# Substitutions in a minibinder against an IS110-like transposase domain

The target was the transposase IS110-like N-terminal domain-containing protein from Enterobacteriaceae.

Target sequence: MSVSNQRCAGIDVSKSTLDIAISNIAQSFTVPNEDGGFIQILKELKRNETQLILMEASGGLESGVAGYLQSEGFNVVVINPRQARDFARAMGYLDKTDQI

Starting binder sequence: MSFFFIMNKIEQKVETLPEEKKKKAQKLIQKYQNKMIKFMVEAYKKKNNKKEYKKIIKDLEKLVKELDKKIKKIMKQ

All structures and outcomes described here were computed predictions, not laboratory measurements.

## 1. Q12L, Q33Y and M40V

With Q12L, Q33Y and M40V, predicted affinity decreased. In binder helix 1, Leu12 could not reproduce the hydrogen bond from Gln12 to the backbone of target Ala26. In helix 2, Tyr33 lay against target Asn24 without the bond Gln33 had made, and Val40 kept target Phe87 but lost Leu54. Removing polar partners from an exposed target loop may have contributed. The starting sequence remained the working design.

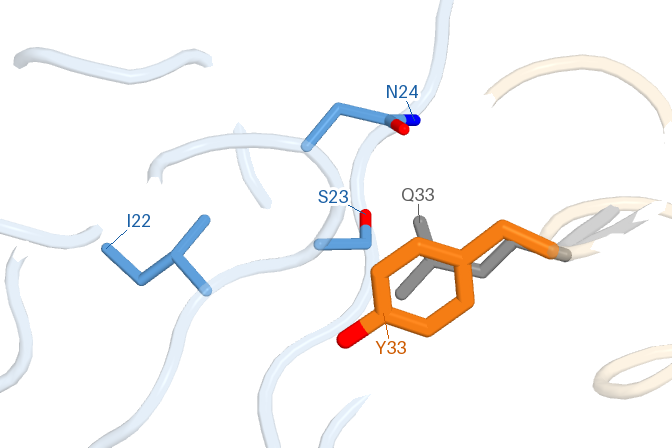
Q33Y near target Ser23 and Asn24, with the old side chain gray, the new one orange and target residues blue. Throughout, dashed lines are the polar contacts of just the one model drawn; only those that persist from model to model count as bonds in the text.

## 2. I6K, Y44H and V64A

The combination of I6K, Y44H and V64A was predicted to be advantageous. Lys6, in helix 1, gave up hydrophobic contacts but formed a salt bridge with target Asp95. His44, in helix 2, stayed against target Val77 and Ile79 and added a hydrogen bond to Gln83. The smaller Ala64, in helix 3, still reached target Met91 and Leu94, though not Ala90. The new polar pairings plausibly helped, but no substitution was tested alone. All three entered the working design.

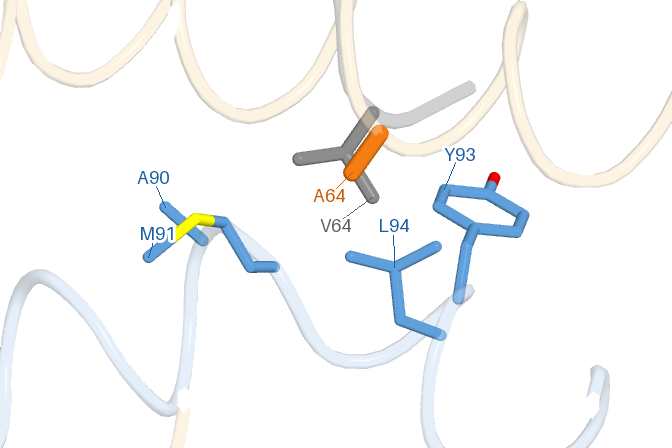
V64A beside target Ala90, Met91, Tyr93 and Leu94.

## 3. E15Q, V41L and L60G

A variant carrying E15Q, V41L and L60G was predicted to bind much worse. Binder position 15 had little target contact either way, and Leu41 gained packing against target Leu52. Gly60, however, lacked the side chain that had covered target Phe87 and Met91. Glycine also destabilizes helices, making this substitution in helix 3 the likeliest cause.

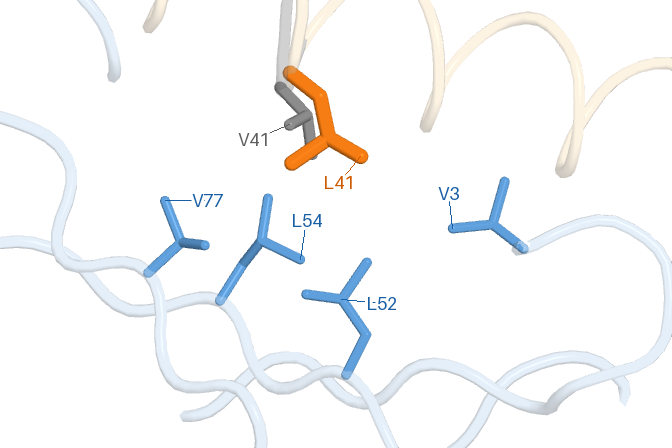
V41L near target Leu52, Leu54 and Val77.

## 4. F3R, F5L and K9E

Predicted affinity fell with F3R, F5L and K9E, all in helix 1. Phe3 had rested on target Met91, whereas Arg3 only grazed Ala88 and Asp95. Phe5 had spanned target Asp12, Asp19, Ile20, Ala21 and Ser28. The binder shifted, placing Leu5 on target Cys8 and Ala9, which Phe4 vacated, and Glu9 against the like-charged target Asp95. The aromatic rings may therefore have held the helix in register.

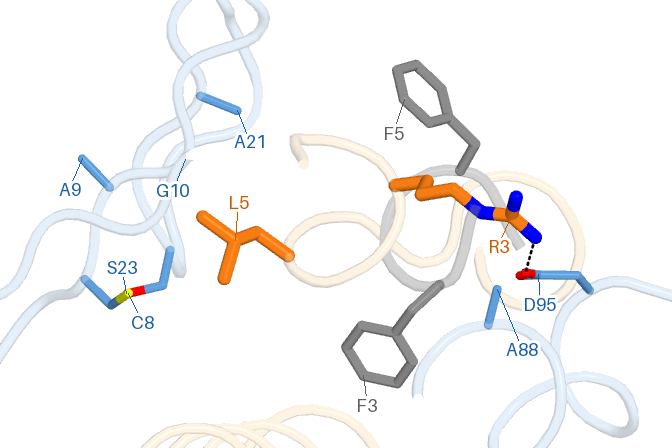
F5L and F3R near target Cys8, Ala9, Ala88 and Asp95, with the old binder laid onto the new pose.

## 5. I10H, Y53M and M75W

Together, I10H, Y53M and M75W were predicted to be severely damaging. No reliable binding arrangement emerged, so only the old contacts offered clues. Binder Ile10 had touched target Leu94 and Thr97, Tyr53 had hydrogen-bonded to target Asp86, and Met75 had lain on target Ile100. Methionine lacks tyrosine's hydroxyl, histidine is more polar than isoleucine, and tryptophan is bulky; any of these differences might have mattered.

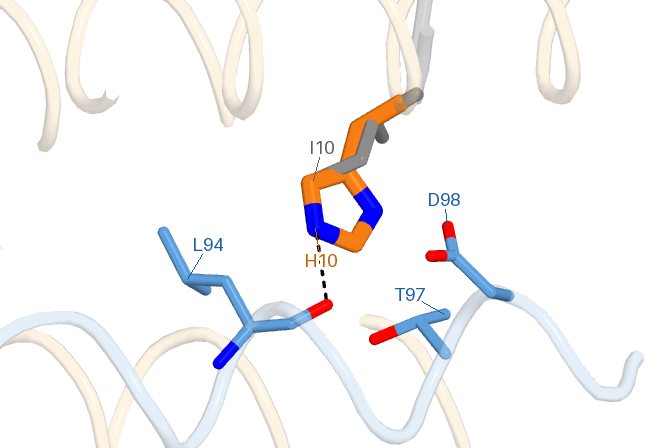
I10H near target Leu94, Thr97 and Asp98.

## 6. M1N, F4I and D68H

The substitutions M1N, F4I and D68H were predicted to be tolerated, with no clear gain. Asn1 lost the packing of Met1 against target Leu54, Met55 and Ile79. Ile4 kept target Cys8 and Gly10 but exchanged Ala9 and Leu54 for Ala21, Ile22 and Ser23. His68 preserved hydrogen bonding to target Thr97 while also reaching Tyr93, Lys96 and Ile100. Gains and losses may have cancelled, and the working design was retained.

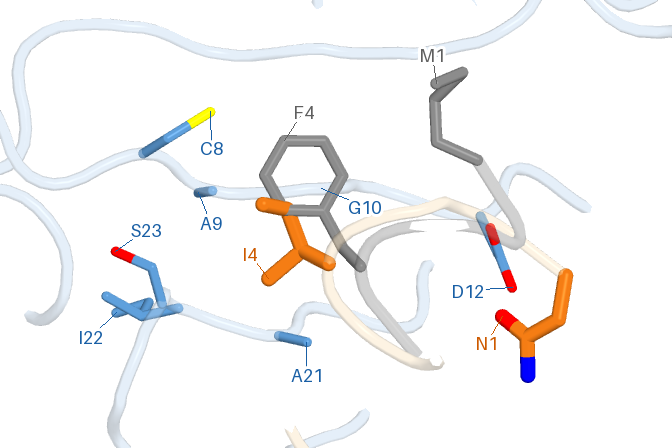
F4I and M1N near target Cys8, Gly10, Asp12 and Ala21.

## 7. M40I, I57L and D68M

Predicted affinity increased with M40I, I57L and D68M. Binder Ile40 lost target Leu54 but stayed on Phe87 and Met91. In helix 3, Leu57 extended the contact with target Phe87 to Asp86 and Ala90. Met68 traded the aspartate's hydrogen bond to target Thr97 for packing against Tyr93, Leu94, Thr97 and Ile100. A flexible nonpolar chain seemed well matched to this largely hydrophobic patch, although the gain belonged to the set. This variant became the working design.

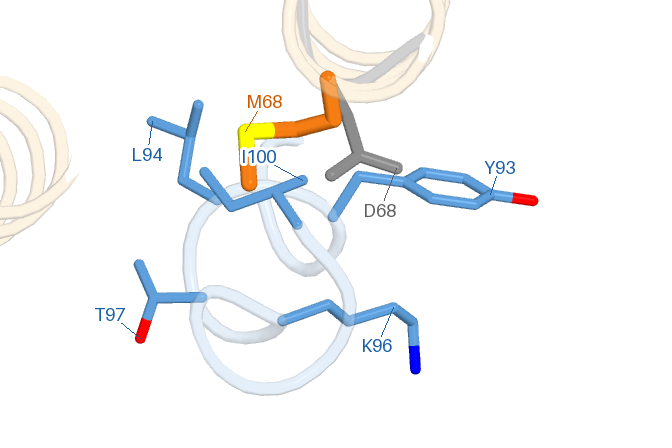
D68M among target Tyr93, Leu94, Thr97 and Ile100.

## 8. N8A, E11R and N34V

With N8A, E11R and N34V, the binder was predicted to bind worse. Ala8 could not replace the hydrogen bond from Asn8 to the backbone of target Ile25. Arg11 bonded to the backbone of target Ser23, where Glu11 had bonded to Asn24, and binder Gln30 lost contact with Asn24. Val34 newly touched target Ser4. The polar network along the target loop had changed, but the contacts did not single out a cause.

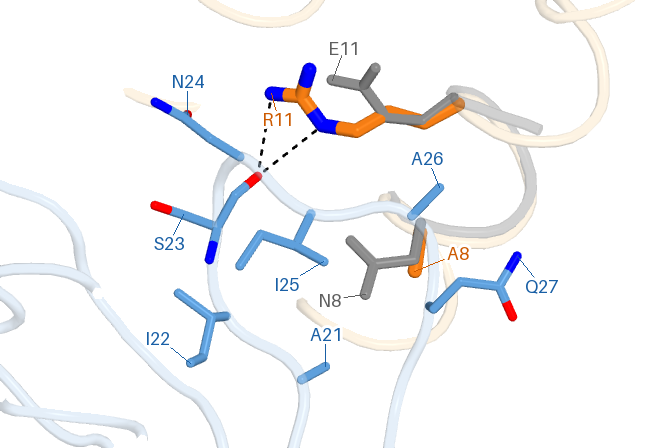
E11R and N8A along target Ser23, Asn24, Ile25 and Ala26.

## 9. V41L, K72I and M75K

Introducing V41L, K72I and M75K left predicted affinity essentially unchanged. Binder Leu41 reached target Val77, and Ile72 made firmer contact with target Gln99 than Lys72 had. Lys75 stayed against target Ile100 and hydrogen-bonded to the backbone there and at Gln99. Bonds at an exposed edge compete with water, which may explain why they brought no net benefit. None of these substitutions was kept.

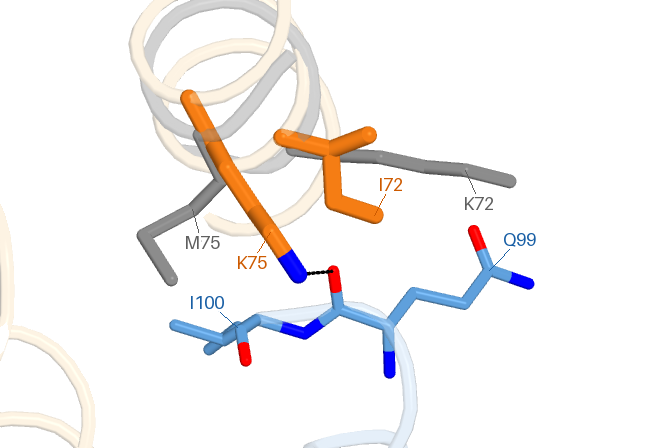
M75K and K72I beside target Gln99 and Ile100.

## 10. E11R, V41L and K72I

Combining E11R, V41L and K72I was predicted to be strongly damaging. Arg11 kept a hydrogen bond to target Asn24 but lost Ala26, and binder Gln30 again left Asn24. Leu41 rested on target Leu52, and Ile72 on target Gln99 and Ile100. Because V41L and K72I had been tolerated alongside M75K, suspicion fell on Arg11 in this context, although such modest contact changes did not explain so large a decline.

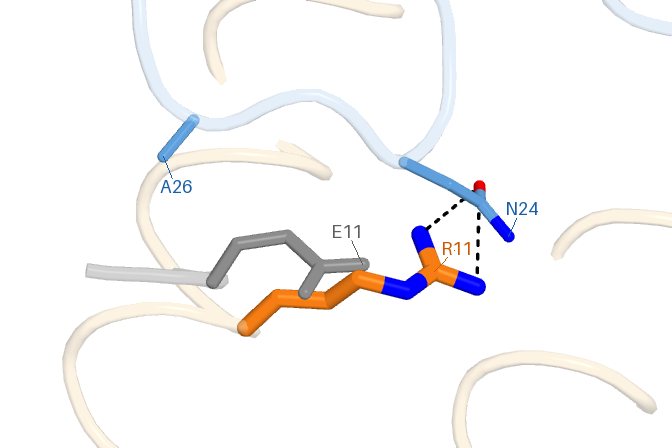
E11R beside target Asn24 and Ala26.

## 11. S2A, I40M and M68D

Predicted affinity decreased with S2A, I40M and M68D, the latter two restoring starting residues. Binder position 2 had scarcely touched the target. Met40 regained target Leu54, while Asp68 recovered its bond to target Thr97 but abandoned Tyr93, Leu94 and Ile100. The comparison suggested that Ile40, Met68 or both had contributed to the gain in variant 7, and that Leu57 was probably insufficient by itself.

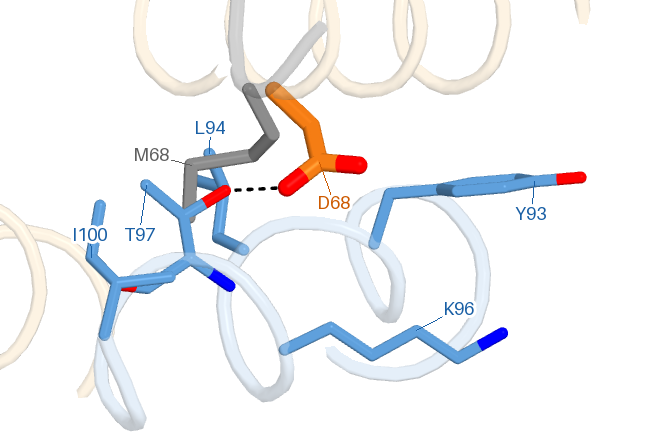
M68D near target Tyr93, Leu94, Thr97 and Ile100.

## 12. F3A, E11Y and V41A

The variant with F3A, E11Y and V41A was predicted to bind far worse. Its position on the target could not be modelled with confidence. Alanine removed the Phe3 ring that had covered target Met91 and Leu94, and tyrosine replaced the Glu11 carboxylate that had bonded to target Asn24. Binder Val41 had been only marginally involved. The helix 1 substitutions were thus the more plausible causes.

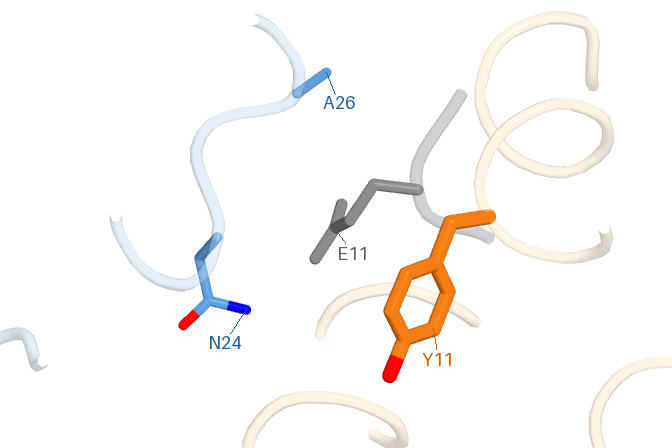
E11Y near target Asn24 and Ala26, with the variant laid onto the earlier design's pose.

## 13. N8A, I10L and E11R

As a group, N8A, I10L and E11R were predicted to be tolerated, leaving the working design in place. Ala8 again lost the bond to target Ile25, and Leu10, like Ile10, only brushed the target. Arg11 kept both the Asn24 bond and the Ala26 contact, while binder Lys9 gained a salt bridge with target Asp98. Since variant 8 shared N8A and E11R, their effect apparently depended on the accompanying substitution. Neither Asn8 nor Glu11 seemed indispensable.

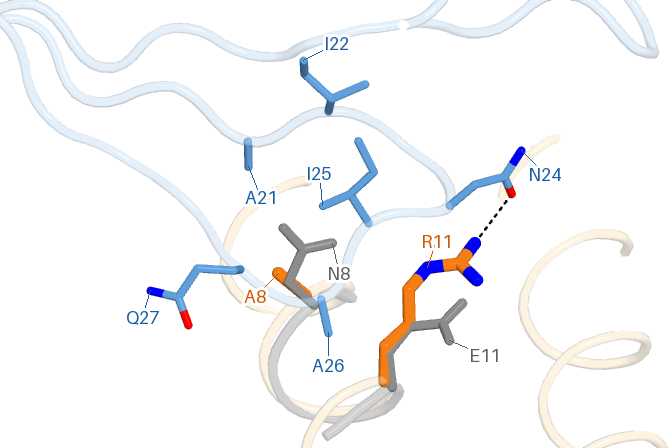
E11R and N8A near target Asn24, Ile25 and Ala26.

## 14. F5Y, I40V and K72S

The set F5Y, I40V and K72S was predicted to be damaging. Tyr5 differed from Phe5 by only a hydroxyl, yet lost steady contact with the target surface around Asp12, Ile20 and Ala21, suggesting a close fit for phenylalanine. The shorter Val40 held target Phe87 but no longer reached Met91. Binder position 72 remained peripheral, so the losses at positions 5 and 40 offered the better explanation.

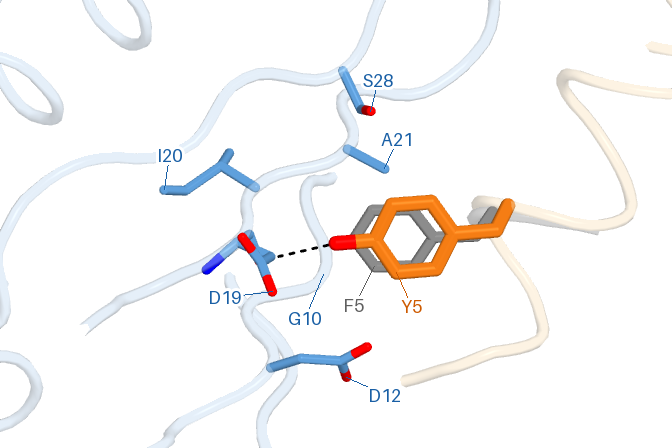
F5Y near target Asp12, Asp19, Ile20, Ala21 and Ser28.

## 15. F5L, E61V and M68L

Predicted affinity dropped sharply with F5L, E61V and M68L. Leu5 retained only a glancing contact with target Asp12. Val61 touched target Ala90, whereas Glu61 had touched Tyr93. Leu68 kept most of the methionine's contacts but missed target Leu94, as did binder Phe3 and Met7. Packing had thinned on both the target's strands and its helical surface, and either loss could have contributed.

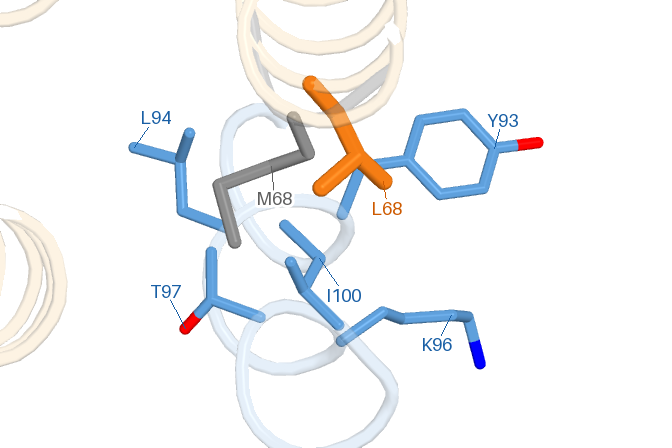
M68L among target Tyr93, Leu94, Thr97 and Ile100.

## 16. K6L, L57I and M68R

With K6L, L57I and M68R, the binder was predicted to bind much worse. Leu6 stayed against target Leu94 and Asp95 but could not form the salt bridge. Ile57 kept target Phe87 while losing Asp86 and Ala90. Arg68 bonded to the backbone of target Tyr93 and lay beside the like-charged Lys96, leaving Leu94, Thr97 and Ile100. Each substitution removed an interaction acquired earlier, and the costs may have accumulated.

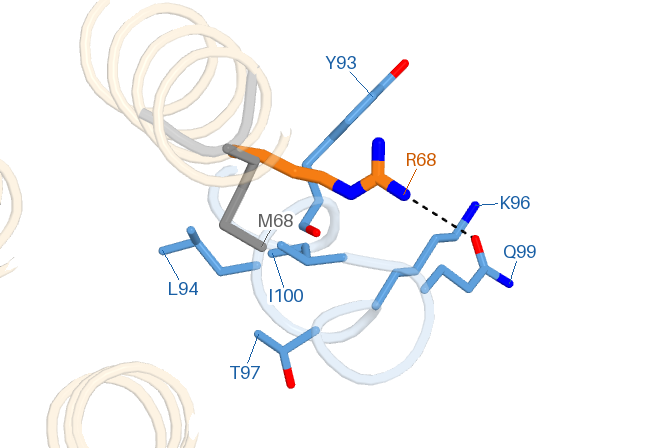
M68R near target Tyr93, Lys96, Thr97 and Ile100.

## The resulting design and the target's preferences

Variant 7 was the best design overall. It carried I6K, M40I, Y44H, I57L, V64A and D68M, had a confidently modelled interface, and was predicted to bind far better than the starting sequence.

Final binder sequence: MSFFFKMNKIEQKVETLPEEKKKKAQKLIQKYQNKMIKFIVEAHKKKNNKKEYKKILKDLEKLAKELMKKIKKIMKQ

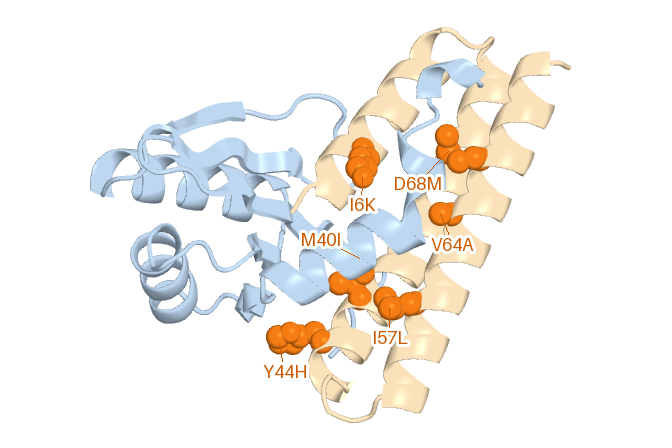
The whole final complex, with the target pale blue, the binder pale orange and side chains that differ from the start shown as orange spheres.

The predictions favored an aromatic start to binder helix 1, with Phe3 on target Met91 and Leu94, and Phe5 on the strands around target Ile20 and Ala21. Every variant replacing either ring fared worse, although other substitutions always accompanied the change. Phe4 covered target Cys8 to Gly10, where isoleucine was accepted in one combination.

Along the target surface from Phe87 to Ile100, the predictions favored fitted hydrophobic side chains: binder Ile40, Leu57, Leu60 and Met68, with a small alanine sufficing at position 64. Favored polar pairings included binder Lys6 with target Asp95 and binder Tyr53 with target Asp86. The target loop from Asn24 to Ala26 appeared to suit hydrogen-bonding partners at binder positions 8, 11 and 12, with some freedom at the first two.

The predictions argued against replacing Phe3 or Phe5, shortening position 40 to valine, placing glycine at 60, removing the positive charge at 6, or putting a charged residue at 68. Extra contacts at the peripheral positions 41, 72 and 75 brought no predicted gain.